Scientist: The target is a GGDEF domain-containing protein from Alteromonadaceae.

Target sequence: MREQGQLSLVLVHPSYPQRHHSQEKKVIASILEKSVYRATDLVSILNEDDFLLGLFNLNKSGTDVIVDRIIAQTNELKQQFGIEIWAGGFNLSPNKDIRLETVFDELQLFINSPDIHNEKHFSISEYQHH

Starting minibinder: MSEEEMKKAVKEERERLREILKKRHPDLQDEEEYRKVEKEYMEPPEDLEDESDEELVKYFKKNPKYLIIFIGDVFFLEILQ

Predicted starting complex, target first:
Amino acid sequence: MREQGQLSLVLVHPSYPQRHHSQEKKVIASILEKSVYRATDLVSILNEDDFLLGLFNLNKSGTDVIVDRIIAQTNELKQQFGIEIWAGGFNLSPNKDIRLETVFDELQLFINSPDIHNEKHFSISEYQHH
Amino acid sequence: MSEEEMKKAVKEERERLREILKKRHPDLQDEEEYRKVEKEYMEPPEDLEDESDEELVKYFKKNPKYLIIFIGDVFFLEILQ
């Protein structure tokens, strides 16, 4: 299978020092929406703290570029509010046996792993079907 | 995403899925059989009693990850046909 038709699921995990952070969450959402402006890209709020990105027709290298840009654009939040932002994601090639709900469950485990806590603040891996 | 944008996205993805299913399963003529197969890709909870576009929009507004999952599953299904 050629790489055409890949997609990425990316989980963006902010760490808030303040218990009440609704204004900060809105700022992060705005940054994400501006950063993923292609007509096919989707931004979703998952819970009170996290965001899910759907990036379609994009390989791992292109996903790395977008996520790196997002992390760079949130740097002011660290300086102004002490918010650390981390991201973890999977790049997927088409496969008849993959269902994205399963990939999402694995992504939630991945975001809690030490692999995303690196100097770049993100890690995107190619998804290995189990 | 505004409510109008979500309504359009849900409607378009359901139409896309049904076109794919018609090509793969041309002998499916029963609307109930189409809805069963379609539901496997939308992954709504069992307590969703009405699968109209309006009810799906309400569901996806409360559970926005499932919209991404739905669109992503359809995306792969279309590529693999």
């Amino acid at each position: 299978m050629r790489e055409q038709g890949q997609l990425s699921l990316v989980l963006v995990h902010p760490s808030y020092p303040q218990r009440h952070h609704s204004q900060e969450k809105k700022v992060i959402a705005s940054i994400l929406e501006k950063s993923v402006y292609r007509a096919t890209d989707l931004v979703s709020i998952l819970n009170e703290d996290d965001f899910l990105l759907g990036l379609f027709n994009l390989n791992k290298s292109g996903t790395d570029v977008i996520v790196d840009r997002i992390i760079a654009q949130t740097n002011e939040l660290k300086q102004q509010f002490g918010i650390e932002i981390w991201a973890g994601g999977f790049n997927l090639s088409p496969n008849k046996d993959i269902r994205l709900e399963t990939v999402f469950d694995e992504l939630q485990l991945f975001i809690n792993s030490p692999d995303i806590h690196n100097e770049k603040h993100f890690s995107i891996s190619e998804y290995q079907h189990h | 995403m505004s409510e109008e944008e979500m309504k359009k996205a849900v409607k378009e993805e359901r139409e896309r899925l049904r076109e794919i299913l018609k090509k793969r399963h041309p002998d499916l003529q029963d609307e109930e059989e189409y809805r069963k197969v379609e539901k496997e890709y939308m992954e709504p909870p069992e307590d969703l009693e009405d699968e109209s576009d309006e009810e799906l929009v309400k569901y996806f507004k409360k559970n926005p990850k499932y919209l991404i999952i739905f669109i992503g599953d359809v995306f792969f299904l279309e590529i693999l046909q």

Colleague: Every structure and binding outcome here is a computed prediction, not a measurement.

Scientist: Would I regret changing the binder's isoleucine 69 to leucine and aspartate 73 to arginine?

Colleague: No, predicted binding improves, and this mutant becomes the baseline. Leu69 lies against target Leu100 and Glu101, as isoleucine did. Arg73 touches target Leu100 but gives up aspartate's hydrogen bond to its backbone. Other contacts disappear too, so the gain has no clear explanation.

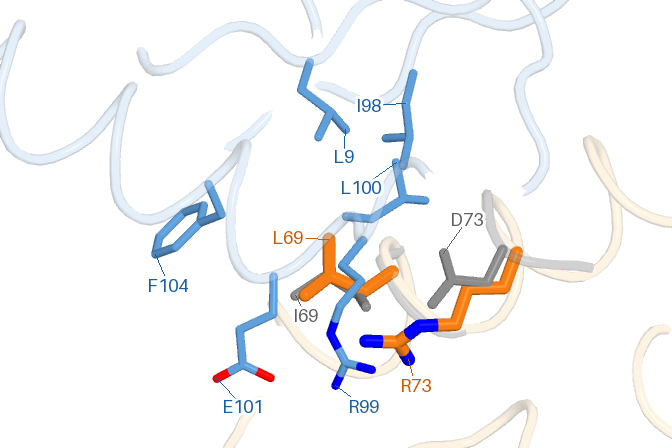
Isoleucine 69 to leucine and aspartate 73 to arginine, with old side chains gray, new ones orange, and target residues including Leu100 and Glu101 blue. Throughout, dashed lines are the polar contacts of just the one model drawn; only those that persist from model to model count as bonds in the text.

Scientist: Is binding worse or better with isoleucine 79 to glutamine?

Colleague: Better in the prediction, so it carries forward. Both side chains touch target Pro94, but Gln79 adds hydrogen bonds with target Gln4 and the Gly5 backbone. A polar residue may suit these loops.

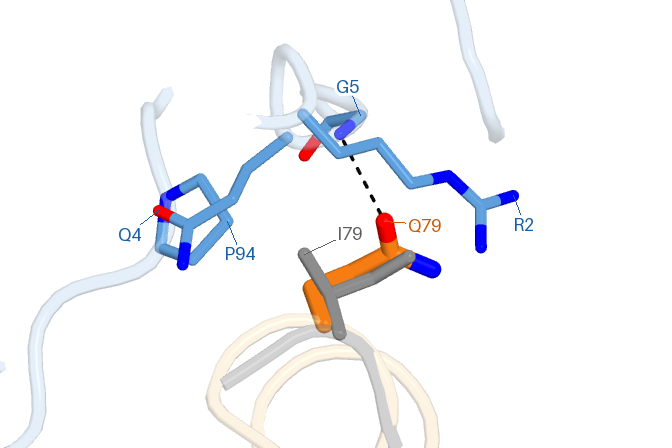
Isoleucine 79 to glutamine beside target Gln4, Gly5 and Pro94.

Scientist: How would you classify the effect of glutamate 43 to lysine with isoleucine 68 to glutamate?

Colleague: Predicted binding is greatly decreased, and the binder sits differently. Position 43 loses its salt bridge to target Arg99, while position 68 leaves target Leu42, Ser44 and Leu52 for Leu46. Reversing one charge and bringing another to a greasy patch could both hurt.

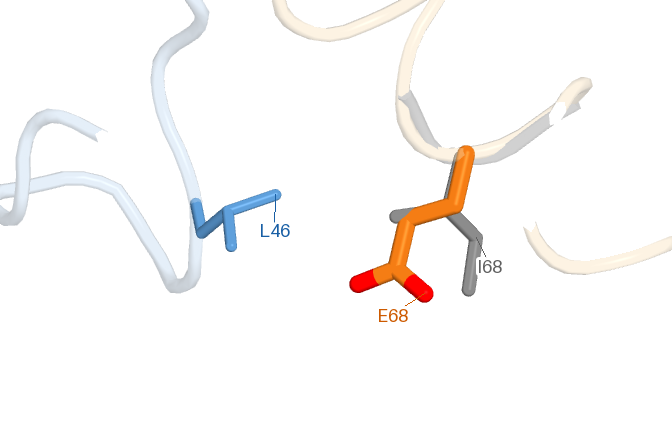
Isoleucine 68 to glutamate near target Leu46, with the old binder overlaid on the new pose.

Scientist: Does the leucine 67 to phenylalanine mutant bind more tightly or more loosely than the baseline?

Colleague: Neither; it is expected to bind about as well. Leucine has no stable target contact, whereas the ring reaches target Leu42. Meanwhile, binder Gln79 loses its bond to target Gln4. The baseline keeps leucine.

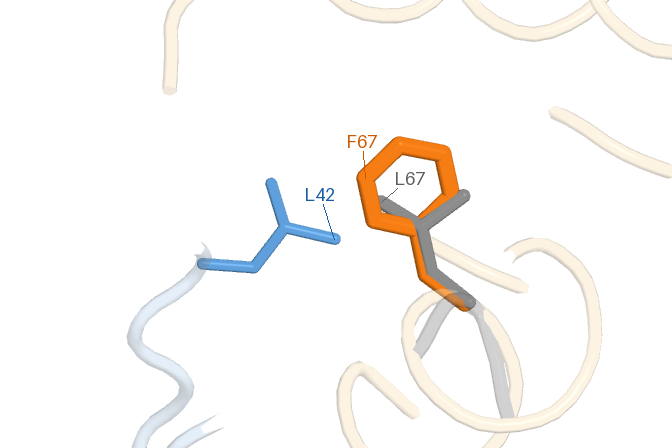
Leucine 67 to phenylalanine beside target Leu42.

Scientist: Is proline 64 to alanine a substitution I'd regret ordering?

Colleague: Probably; modelled binding gets worse. Either residue hydrogen bonds through its backbone to target Ser44, so that contact doesn't explain it. Proline's rigidity may help shape this end of the binding helix.

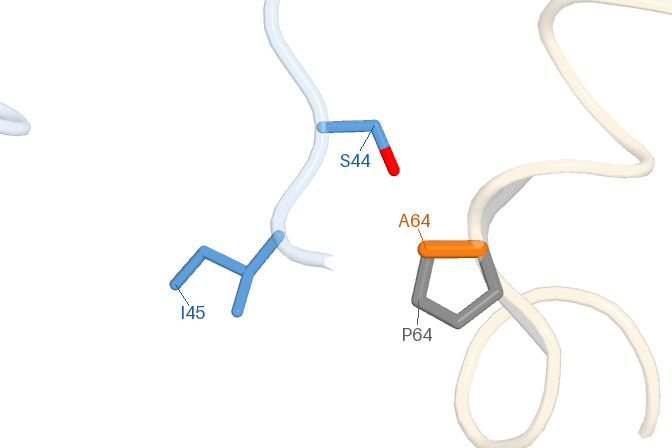
Proline 64 to alanine near target Ser44 and Ile45.

Scientist: Is binding better or worse with leucine 69 to alanine and arginine 73 to tyrosine?

Colleague: Far worse by prediction, with no reliable placement of the binder. Alanine would remove most of the side chain that meets target Leu100 and Glu101, and tyrosine puts a ring where arginine only grazes Leu100. Either could be responsible.

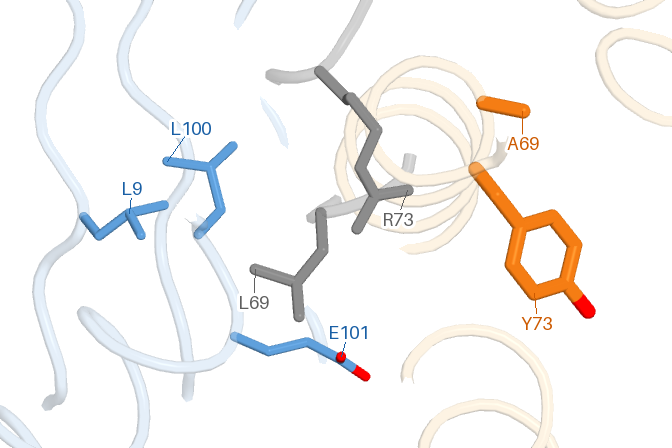
Leucine 69 to alanine and arginine 73 to tyrosine, overlaid on the earlier pose near target Leu9, Leu100 and Glu101.

Scientist: With lysine 65 to methionine and isoleucine 71 to lysine, is binding increased, decreased or unchanged?

Colleague: Computed binding is sharply decreased, and the arrangement of the complex becomes uncertain. In the baseline, Lys65 rests on target Phe104, and Ile71 on target Leu42 and Phe56. Burying a charge at 71 is a plausible cause, though the pairing leaves that open.

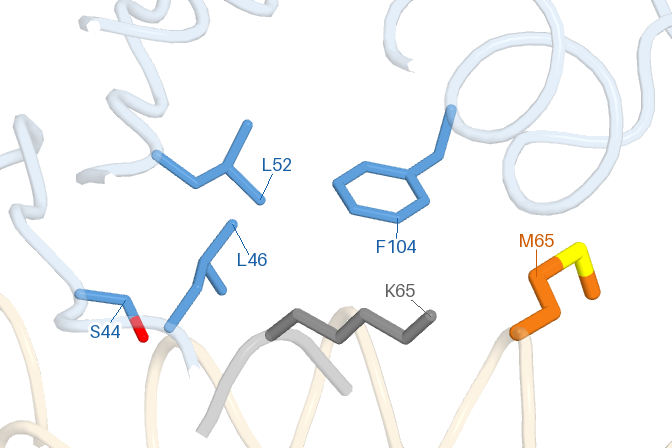
Lysine 65 to methionine, overlaid on the earlier pose near target Leu46 and Phe104.

Scientist: Does isoleucine 71 to methionine with phenylalanine 75 to leucine tighten or loosen binding?

Colleague: Neither; predicted binding is similar, and the baseline stays. Met71 still meets target Leu42 and Phe56. Leu75 keeps target Gly5 but loses the ring's contacts with Gln6, Leu7, Phe56 and Asn57. The ring seems dispensable, at least alongside methionine.

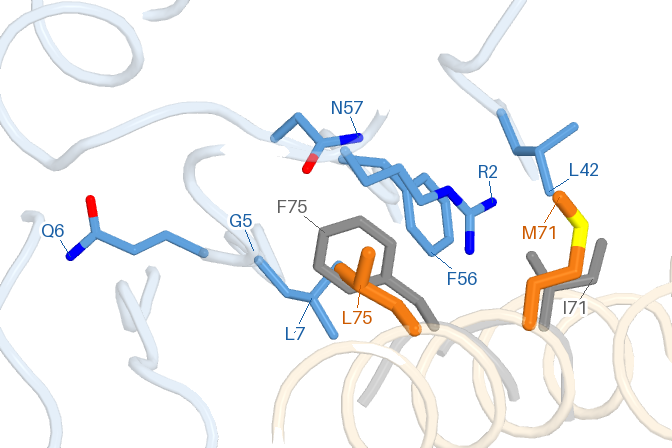
Isoleucine 71 to methionine and phenylalanine 75 to leucine near target Gly5, Leu42 and Phe56.

Scientist: Would I be sorry to order arginine 73 to glutamine?

Colleague: Probably; binding is predicted to weaken. Arginine only brushes target Leu100, while glutamine hydrogen bonds to the backbones of target Ile98 and Leu100. Added bonds needn't help, perhaps because polar groups must shed water to form them.

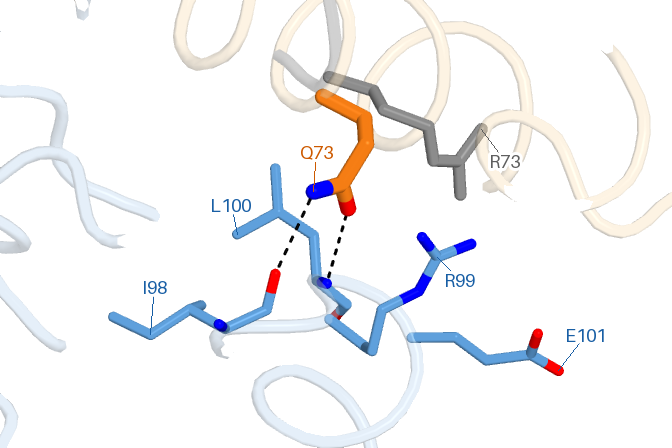
Arginine 73 to glutamine near target Ile98, Arg99 and Leu100.

Scientist: Is glycine 72 to alanine worse or better for binding?

Colleague: Neither; the prediction is about the same, so glycine stays. The added methyl turns glancing contacts with target Leu7 and Phe56 into packing, while binder Leu69 loses touch with target Glu101. These changes may offset each other.

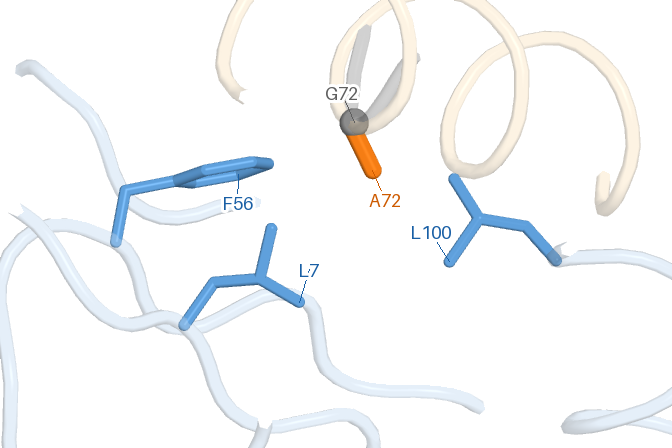
Glycine 72 to alanine among target Leu7, Phe56 and Leu100.

Scientist: Classify the effect of phenylalanine 75 to glutamate with glutamine 79 to lysine.

Colleague: Expected binding is greatly decreased, and no trustworthy pose emerges. Glutamate would bring charge to where the ring covers target Leu7 and Phe56, and lysine might disrupt glutamine's bonding near target Gly5. Since the mutant with Leu75 holds up, lost hydrophobicity is a reasonable suspect, but neither substitution appears alone.

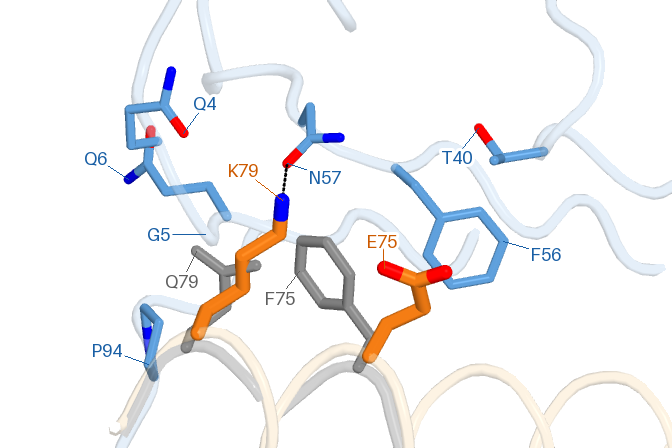
Phenylalanine 75 to glutamate and glutamine 79 to lysine, overlaid on the earlier pose near target Gly5, Phe56 and Pro94.

Scientist: Does the isoleucine 68 to tryptophan mutant hold the target more tightly or more loosely?

Colleague: More loosely, as modelled. Tryptophan keeps target Leu42 and Leu52, loses Ser44, and reaches Leu9, Gly54 and Leu100. Binder Phe76 also loses target Ser93. The bulky ring may touch more while seating the helix less well.

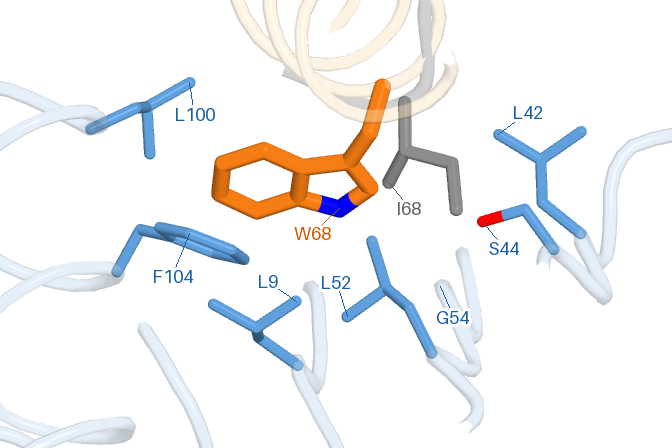
Isoleucine 68 to tryptophan among target Leu9, Leu42, Leu52 and Leu100.

Scientist: Would I regret isoleucine 68 to valine together with leucine 80 to glycine?

Colleague: Probably; computed binding gets worse. Val68 retains target Leu42 and Leu52 but not Ser44, and Gly80 gives up leucine's packing against target Pro94, Asn95 and Lys96. Either loss could matter, as could glycine's tendency to fray helices.

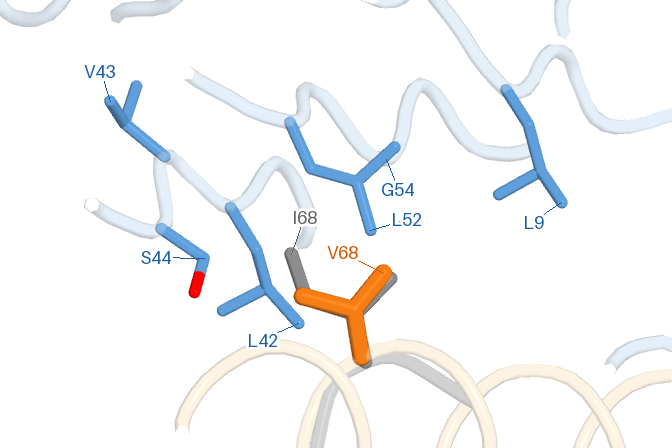
Isoleucine 68 to valine near target Leu42, Ser44 and Leu52.

Scientist: Is binding worse or better with glutamate 46 to proline and isoleucine 71 to valine?

Colleague: Better by prediction, making this the baseline. Val71 keeps isoleucine's contacts with target Leu42 and Phe56. Binder position 46 has no lasting target contact before or after, but nearby Glu43 now nestles against target Arg99 and Leu100 and bonds to the Leu100 backbone. Proline may steady the binder's loop, though valine could also contribute.

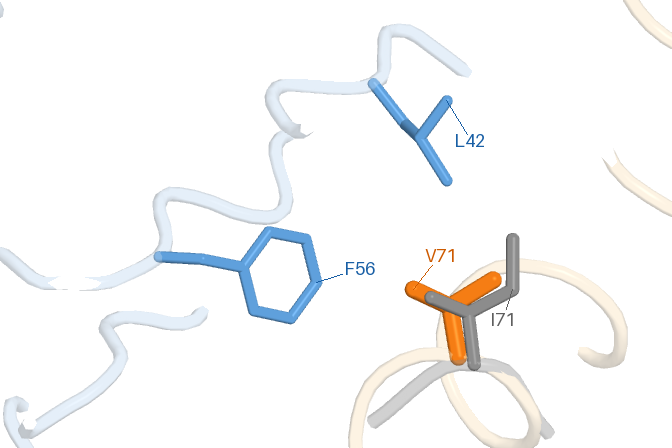
Isoleucine 71 to valine beside target Leu42 and Phe56.

Scientist: Does leucine 69 to valine with arginine 73 to glutamate leave binding increased, decreased or unchanged?

Colleague: Greatly decreased in the prediction. Leucine lies against target Leu100, Glu101 and Phe104, whereas valine only skims the first two. Glu73 bonds to the target's Leu100 backbone, but binder Glu43 loses its own bond there and sits near the like charge of target Glu101. Poorer packing and repulsion may combine.

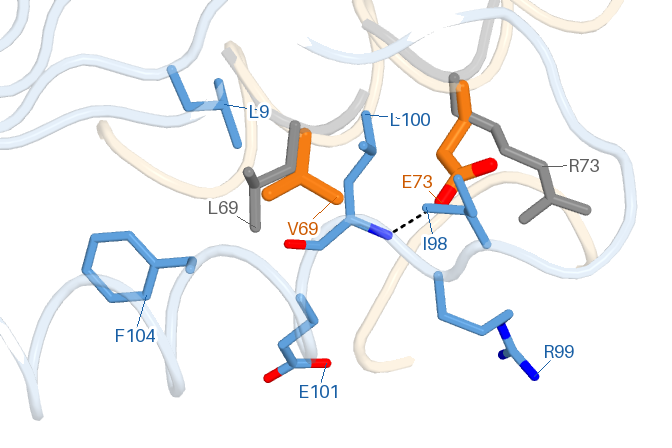
Leucine 69 to valine and arginine 73 to glutamate near target Leu100, Glu101 and Phe104.

Scientist: Is binding tighter or looser with glutamate 43 to alanine and lysine 65 to phenylalanine?

Colleague: Much looser, as predicted. Ala43 loses the salt bridge to target Arg99 and the bonds to the backbones of target Leu100 and Glu101. Phe65 keeps lysine's contacts and adds target Leu52, but binder Pro64 loses its bond to target Ser44. The missing glutamate is a likely cause, though the ring may also disturb the helix.

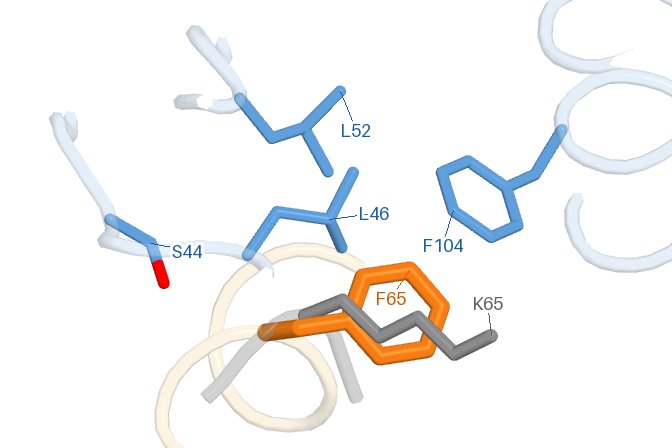
Lysine 65 to phenylalanine near target Ser44, Leu46, Leu52 and Phe104.

Scientist: Which design is best overall?

Colleague: The one combining glutamate 46 to proline, isoleucine 69 to leucine, isoleucine 71 to valine, aspartate 73 to arginine and isoleucine 79 to glutamine. It is predicted to bind far better than the start, with a confidently modelled interface.

Its sequence: MSEEEMKKAVKEERERLREILKKRHPDLQDEEEYRKVEKEYMEPPPDLEDESDEELVKYFKKNPKYLILFVGRVFFLEQLQ

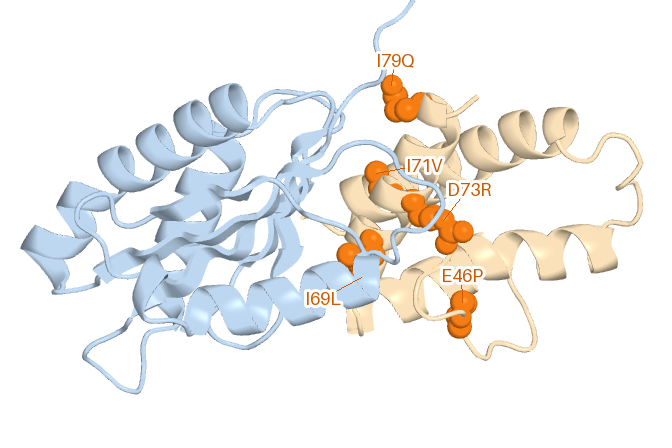
The whole final complex, with the target pale blue, the binder pale orange and side chains that differ from the start as orange spheres.

Scientist: What does this target want from a binder?

Colleague: The predictions favor a hydrophobic helix face, with binder Ile68 on target Leu42 and Leu52, Leu69 on target Leu100 and Phe104, and nonpolar residues at 71 and 75 near target Phe56. Binder Phe76, Gln79 and Leu80 cover the target's loop around Pro94. Glutamine beats isoleucine at 79, although its hydrogen bonds don't persist in the final design.

They also favor keeping binder Pro64, which joins Lys65 in backbone bonding to target Ser44, and Arg73, whose advantage the contacts don't explain. In the binder's loop, acidic Glu43 pairs with target Arg99, perhaps helped by binder Pro46.

The predictions argue against tryptophan at binder position 68, alanine at 64 and glutamine at 73. Less certainly, because the substitutions come in pairs, they discourage charges at 68, 71 or 75, shrinking 69 or 80, and removing the acid at 43.